# Design review: a three-helix minibinder against a DUF1707 domain-containing protein

The target is a DUF1707 domain-containing protein from Micromonosporaceae, and the binder is a 93-residue helical minibinder.

Target sequence: MNQPISDHDREQIAEQLQRACGDGRLTLEEFSIRVGAAYAAETGAELEKVTQDIAPAPIVGTSQPVERVVTVFSESKRRGRWRLRGALRTFTVFGTCELDLREALTDASVVEVTGSCWFGELKVIVPEGVEVELTGHTVFAARDLALAPVPRLPGTPAVHVKVGAWFANVSVRSRRSTTELLP

Starting design: NEDEREIIKLGKKLTKLMRKVTKILKSGDDSEENERKFYKYFRKADKMIDNILKFISENMPGELREEAIIPFFIARILLQILLRRFIRRIRRR

The structures and effects described here are likely, but they are unverified predictions from a structural model.

The target site is mostly aromatic and nonpolar. Target Phe73, Val93 and Phe94 lie at one end. Trp118, Phe119, Trp166 and Phe167 form an aromatic cluster, and the loop from His137 to Ala141 adds polar groups beside Val139 and Phe140.

The starting binder met this surface with helices 1 and 3. From helix 1, Glu4, Ile7 and Ile8 lay against target Phe140, while Thr15, Met18 and Thr22 covered Phe94 and Phe73. The side chain of Lys26 hydrogen-bonded to the backbone of Phe73. From helix 3, Leu64 and Glu67 faced the His137–Phe140 loop, Pro71 and Phe72 met the aromatic cluster, and Ala75, Leu78 and Leu82 reached the Phe73/Phe94 end. Met60, in a loop, also touched Phe140. Helix 2 made no listed contact.

## 1. p.Glu67Asp + p.Phe72Tyr + p.Ala75Gly

This candidate changed three helix 3 positions in the starting design, and it was predicted to bind far worse. The starting design stayed the running best. Glu67 had hydrogen-bonded to target His137 through its side chain and to Trp166 through its backbone, while also touching Val139. Phe72 had covered Phe119 and Phe167, and Ala75 had met Phe94. The model gave no reliable placement for the candidate, so its new contacts cannot be read. One plausible factor is that Asp keeps the negative charge of Glu but is shorter, which may weaken its reach to His137. The three effects cannot be separated.

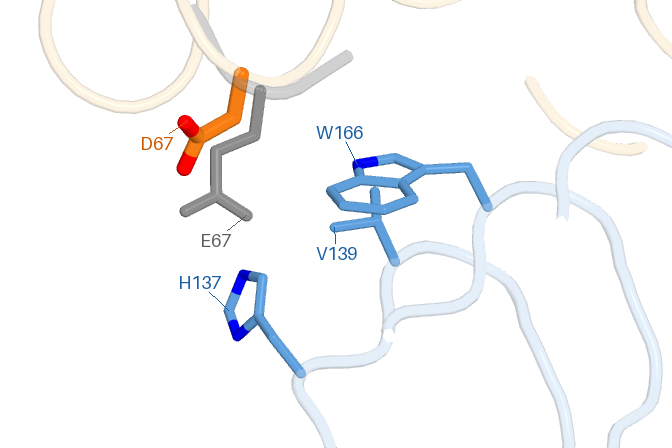
Close-up of p.Glu67Asp laid onto the earlier design's pose, with the old side chain in gray, the new one in orange and target His137, Val139 and Trp166 in blue. Throughout, dashed lines are the polar contacts of just the one model drawn; the text goes by what most predictions agree on, which may be fewer bonds.

## 2. p.Glu67Asn + p.Ile70His + p.Ala75Phe

With these three mutations on helix 3, the complex was predicted to be strongly destabilized, and none was carried forward. Glu67 and Ala75 had the roles described above, and Ile70 had only grazed target Trp118. Again the binding pose was too uncertain to show what replaced those contacts. Asn is polar but uncharged, so losing the acidic group opposite His137 may have contributed. Ala75 had now been replaced by both a smaller and a much larger residue without success, though always alongside other mutations.

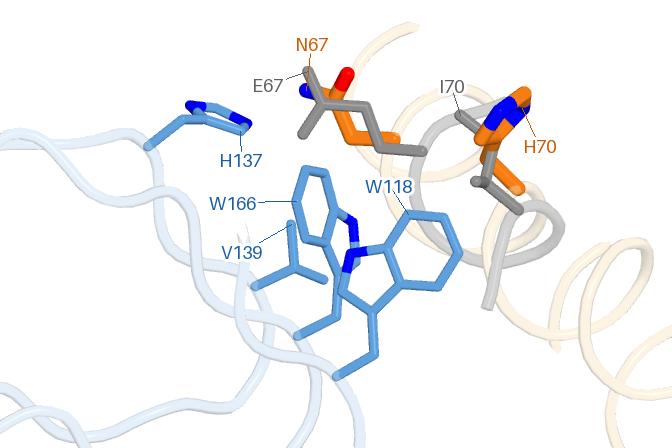
Close-up of p.Glu67Asn and p.Ile70His, with target Trp118, His137, Val139 and Trp166.

## 3. p.Leu64Gln + p.Ile81Ala

This candidate, with two mutations on helix 3, was predicted to bind better than the running best, so both were carried forward. Leu64 had rested on target Val139 and Phe140, whereas Gln64 held no steady contact. Residue 81 touched nothing on the target before or after. The one listed gain was elsewhere, where Ile70 now met Trp118. These contacts do not explain the improvement well, and neither mutation can be credited alone.

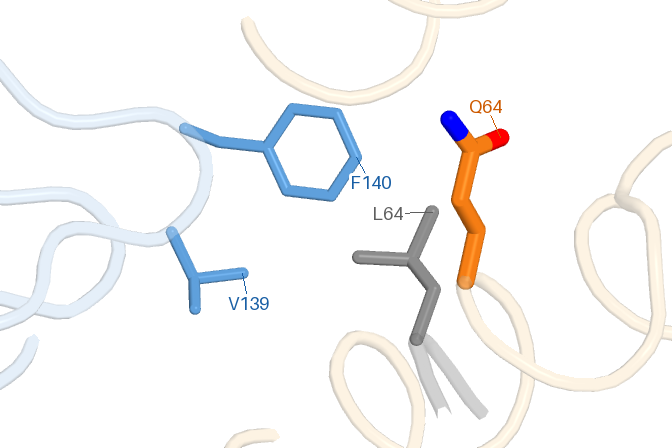
Close-up of p.Leu64Gln, with target Val139 and Phe140.

## 4. p.Met18Asp + p.Lys26Ile

Both mutations fell on helix 1, and together they were predicted to diminish binding severely. The running best was unchanged. Met18 had covered target Phe73 and Phe94, and the Lys26 side chain had hydrogen-bonded to the backbone of Phe73. No trustworthy pose emerged for the candidate. The chemistry offers a likely reason: Asp puts a negative charge where a nonpolar side chain had met two aromatic rings, and Ile cannot replace the hydrogen bond from Lys.

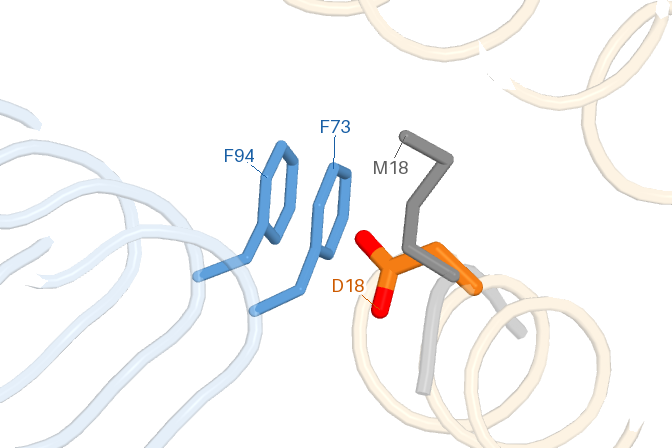
Close-up of p.Met18Asp laid onto the earlier design's pose, with target Phe73 and Phe94.

## 5. p.Ile56Leu + p.Pro71Met + p.Ile77Ser

This candidate joined one helix 2 mutation to two on helix 3, and it was predicted to bind more tightly. All three entered the running best. Positions 56 and 77 had no steady target contact in either version. Pro71 had touched target Trp118, Phe119, Trp166 and Phe167, and Met71 touched the same four. Nearby, Glu67 gained a hydrogen bond to Trp166, Ala68 met Phe167 and Ala75 met Phe119, while Ile70 lost Trp118 and Leu78 lost Val93. The longer, flexible nonpolar chain of Met may suit the aromatic cluster better than compact Pro, but the gain belongs to the set.

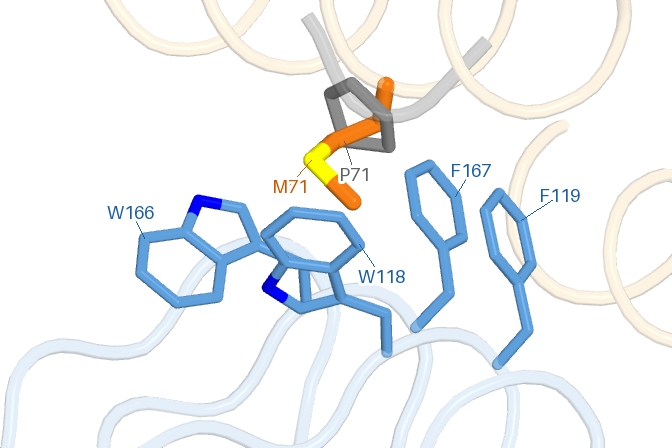
Close-up of p.Pro71Met, with target Trp118, Phe119, Trp166 and Phe167.

## 6. p.Gln64Arg + p.Leu78Gly

Two helix 3 mutations made up this candidate, which was predicted to bind far more weakly than the running best and was set aside. In the running best, Gln64 lay against target Val139 and Phe140, and Leu78 against Phe94. The candidate's pose was not reliable enough to trace either replacement. Gly has no side chain to fill the place of Leu78, which probably cost nonpolar contact. Whether the larger, positively charged Arg64 also did harm cannot be told from this pair.

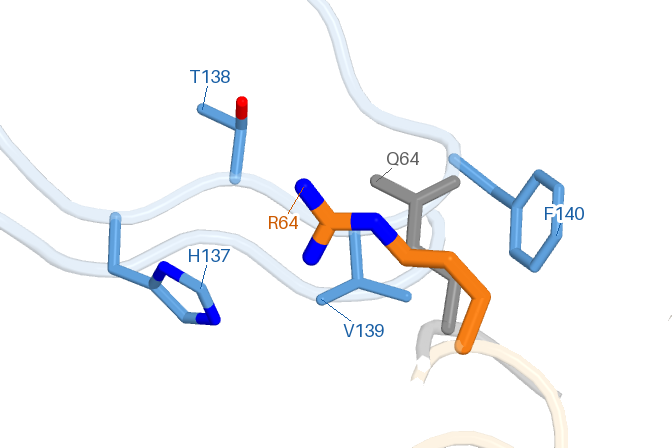
Close-up of p.Gln64Arg laid onto the earlier design's pose, with target His137, Thr138, Val139 and Phe140.

## 7. p.Ile8Lys + p.Phe73Leu

Here the mutations were on helix 1 and helix 3 of the binder, and the candidate was predicted to bind better. Both became part of the running best. Ile8 had touched target Phe140, and Lys8 kept that contact. Binder residue 73, not to be confused with target Phe73, had no steady target contact as either Phe or Leu. Elsewhere, binder Arg19 gained a hydrogen bond to target Thr96. Lys may suit the edge of the site because its long chain can touch Phe140 while its charge stays in water.

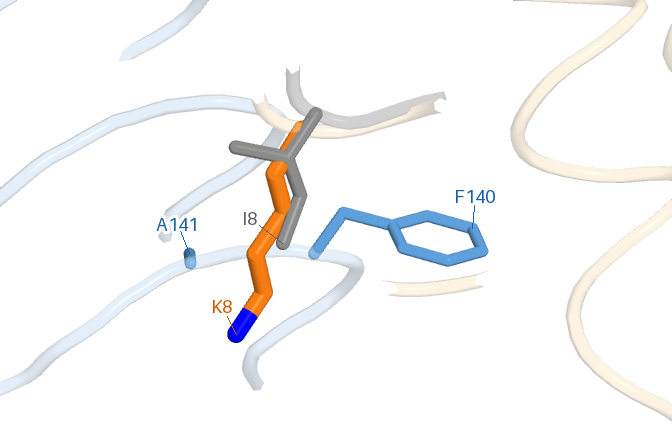
Close-up of p.Ile8Lys, with target Phe140 and Ala141.

## 8. p.Glu4Leu + p.Arg19Val

This pair of helix 1 mutations was predicted to destabilize the complex greatly, so the running best stood. Leu4 kept the contact that Glu4 had made with target Phe140. The clearer change was at position 19. The Arg side chain had hydrogen-bonded to the backbone of Gly95 and to Thr96, whereas Val19 only grazed Phe94. Contacts from Gln64 to Val139, Glu67 to Trp166 and Leu78 to Phe73 also disappeared. Val cannot form side-chain hydrogen bonds, which probably explains part of the loss, although Glu4Leu may have contributed.

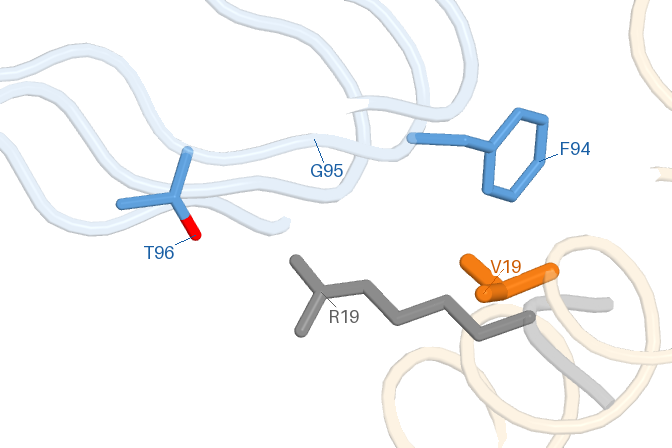
Close-up of p.Arg19Val, with target Phe94, Gly95 and Thr96.

## 9. p.Glu2Lys + p.Met60Phe

Combining a helix 1 mutation with one in the loop before helix 3, this candidate was predicted to bind more tightly than the running best. Both mutations were carried forward. Residue 2 made no steady target contact as Glu or Lys. Met60 had touched target Phe140, and Phe60 did the same, while Gln64 lost its contact with that residue. An aromatic side chain may pair well with Phe140, but Glu2Lys was not tested separately.

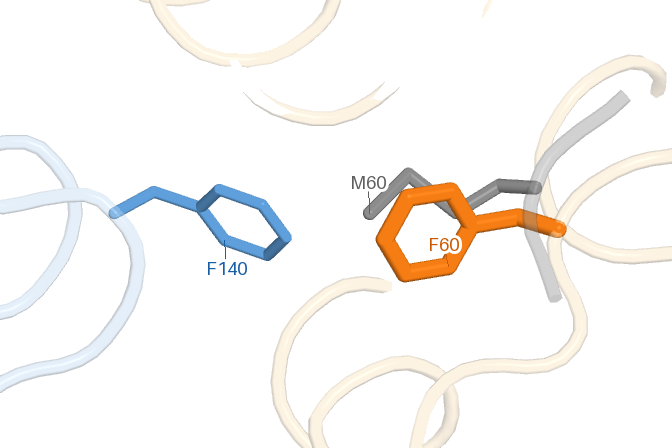
Close-up of p.Met60Phe, with target Phe140.

## 10. p.Met48Leu + p.Met71Pro

With one mutation on helix 2 and one on helix 3, this candidate was predicted to bind worse, and neither was kept. Residue 48 had no steady target contact in either form. Pro71 still touched target Trp118, Phe119, Trp166 and Phe167, as Met71 had. Around it, Gln64 lost both its side-chain hydrogen bond to the backbone of Thr138 and its contact with Val139. Ala68 lost Phe167, while Ile70 gained Trp118. Pro is shorter and stiffer than Met, so it may fill the aromatic cluster less well.

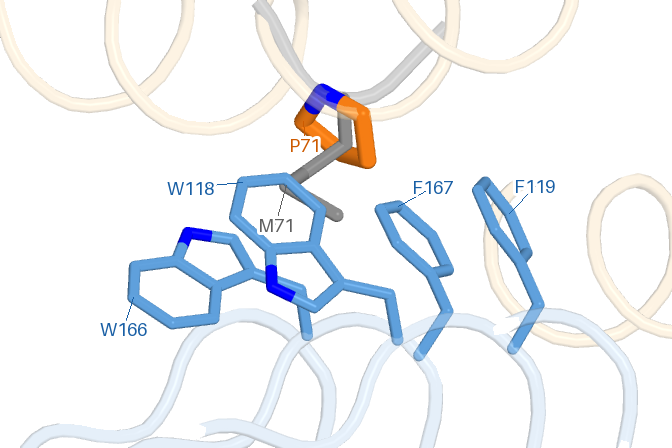
Close-up of p.Met71Pro, with the old binder laid onto the new pose and target Trp118, Phe119, Trp166 and Phe167.

## 11. p.Met71Glu + p.Phe72Leu

These neighboring helix 3 mutations were predicted to diminish binding, leaving the running best in place. Met71 had reached all four aromatic residues of the cluster, but Glu71 kept only target Trp118 and Trp166. Leu72 retained the contacts of Phe72 with Phe119 and Phe167. Leu14 gained Phe119, and both Leu56 and Gln64 gained Phe140, but Gln64 lost Thr138 and Val139 and Ala75 lost Phe119. A charged Glu is likely a poor match for this nonpolar cluster. Any separate cost of losing the Phe72 ring is unknown.

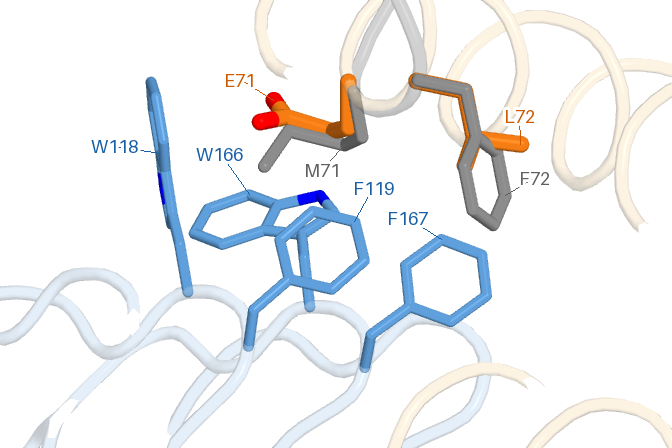
Close-up of p.Met71Glu and p.Phe72Leu, with target Trp118, Phe119, Trp166 and Phe167.

## 12. p.Ile7Ala + p.Gln64Ser

One mutation on helix 1 and one on helix 3 gave a candidate predicted to bind far worse than the running best, which did not change. Ile7 had covered target Phe140 and Phe167, but Ala7 kept only Phe140. Gln64 had hydrogen-bonded through its side chain to the backbone of Thr138 and rested on Val139, whereas Ser64 merely brushed Val139 and Phe140. Both replacements are shorter, which probably explains the lost reach. Their individual costs remain unresolved.

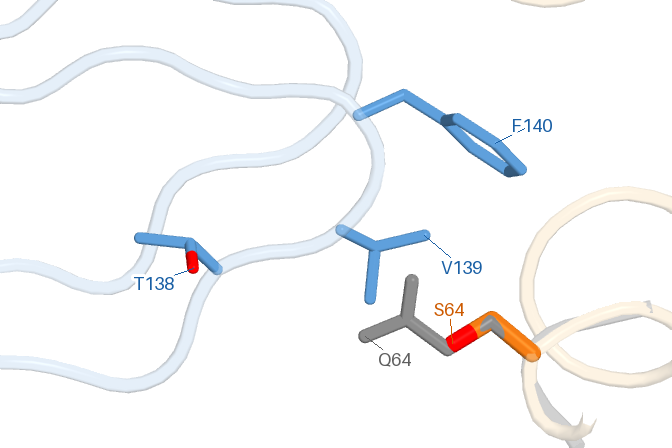
Close-up of p.Gln64Ser, with target Thr138, Val139 and Phe140.

## 13. p.Ala68Gly + p.Leu78Ile

This helix 3 pair was predicted to bind more weakly, and the running best was retained. Ala68 had touched target Phe140 and Phe167, while Gly68 hardly met either. Leu78 had spanned Phe73 and Phe94, but Ile78 kept only Phe73. Gln64 exchanged its Thr138 and Val139 contacts for Phe140, Leu56 gained Phe140, and Ile74 lost Trp118. The smaller Gly and the differently branched Ile may each have reduced nonpolar contact.

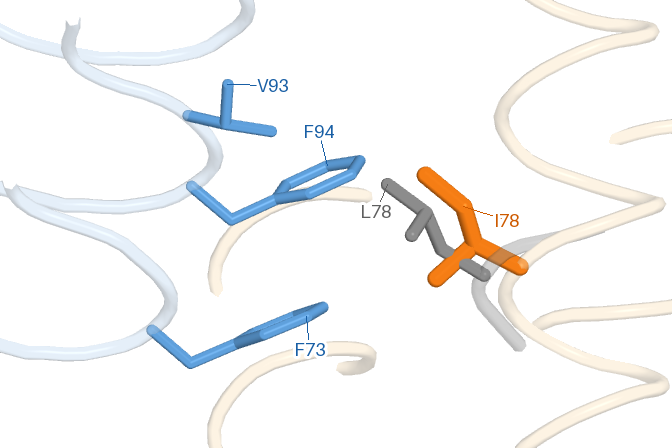
Close-up of p.Leu78Ile, with target Phe73, Val93 and Phe94.

## 14. p.Lys8Val + p.Ile74Met

Spanning helices 1 and 3, this candidate was predicted to destabilize the complex relative to the running best, so neither mutation was adopted. Val8 still touched target Phe140, and Met74 still touched Trp118, just as Lys8 and Ile74 had. The listed contacts therefore do not explain the decline. Losing the charge of Lys8 is one possible factor.

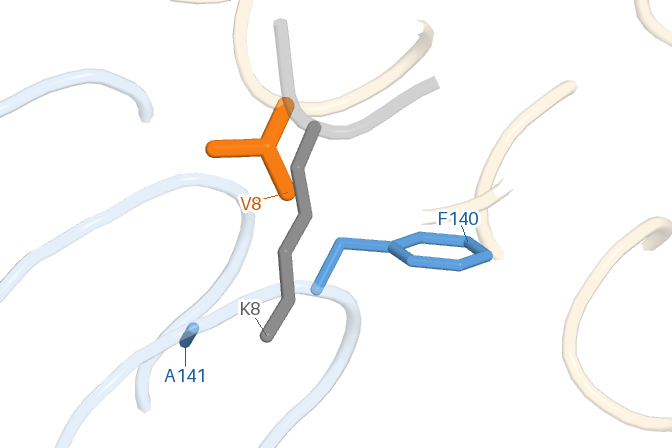
Close-up of p.Lys8Val, with target Phe140 and Ala141.

## 15. p.Glu4Thr + p.Lys8Asn

Both helix 1 mutations were predicted to weaken binding in combination, and the running best remained as it was. Thr4 and Asn8 each kept the contact with target Phe140 that Glu4 and Lys8 had made, so contacts alone give no reason. Both replacements are shorter and uncharged, which may matter at this edge of the site.

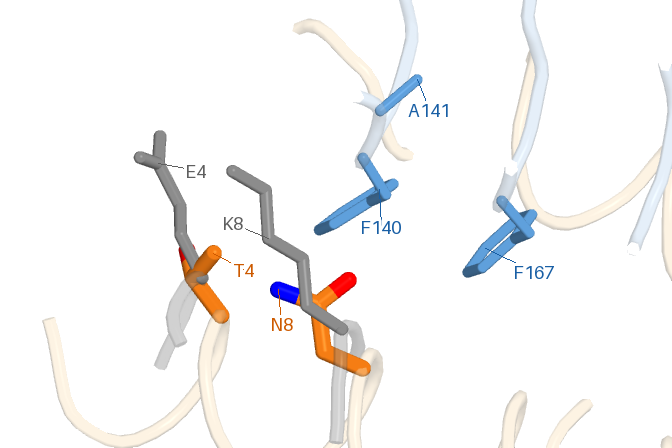
Close-up of p.Lys8Asn and p.Glu4Thr, with target Phe140, Ala141 and Phe167.

## The final design

The overall best was the candidate from trial 9, predicted to bind far more tightly than the starting design. It carried p.Glu2Lys + p.Ile8Lys + p.Ile56Leu + p.Met60Phe + p.Leu64Gln + p.Pro71Met + p.Phe73Leu + p.Ile77Ser + p.Ile81Ala.

Final design: NKDEREIKKLGKKLTKLMRKVTKILKSGDDSEENERKFYKYFRKADKMIDNILKFLSENFPGEQREEAIIMFLIARSLLQALLRRFIRRIRRR

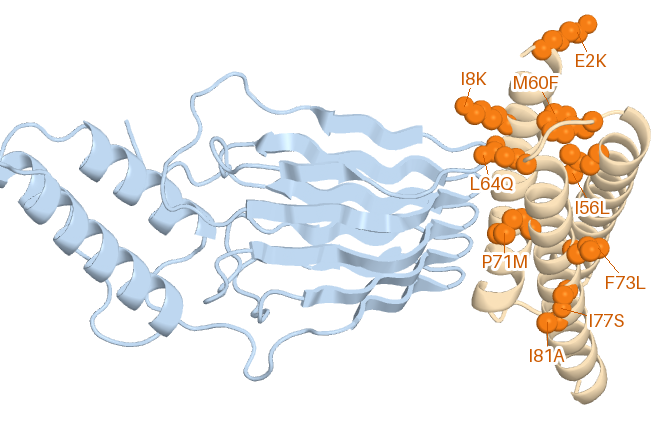
The whole final complex, with the target in pale blue, the binder in pale orange and the side chains that differ from the start as orange spheres.

## What this target wants from a binder

The predictions favor a nonpolar helix 3 face against the aromatic cluster. Position 71 is the best supported: Met was favored over Pro in both directions, and Glu fared worse, though always with other mutations present. Phe72 and Ala68 are best kept, since no replacement tried there helped. At the Phe73/Phe94 end, Met18 and Leu78 supply nonpolar cover, and Asp at 18 or Gly at 78 is best avoided.

Near target Phe140, the predictions favor Phe at 60 and a long, charged Lys at 8, with Ile7 and Glu4 retained. Polar contacts matter beside this greasy surface. Gln64 can reach the backbone of Thr138, and Arg and Ser both came with large predicted losses. Glu67 faces His137, and neither Asp nor Asn was a successful substitute. Lys26 is worth keeping for its bond to the backbone of Phe73. Arg19 deserves caution: its replacement by Val accompanied a large loss, yet its contacts are absent from the final predicted interface.

Because every candidate combined mutations, these are preferences rather than isolated effects. Testing the changes singly would show which ones matter.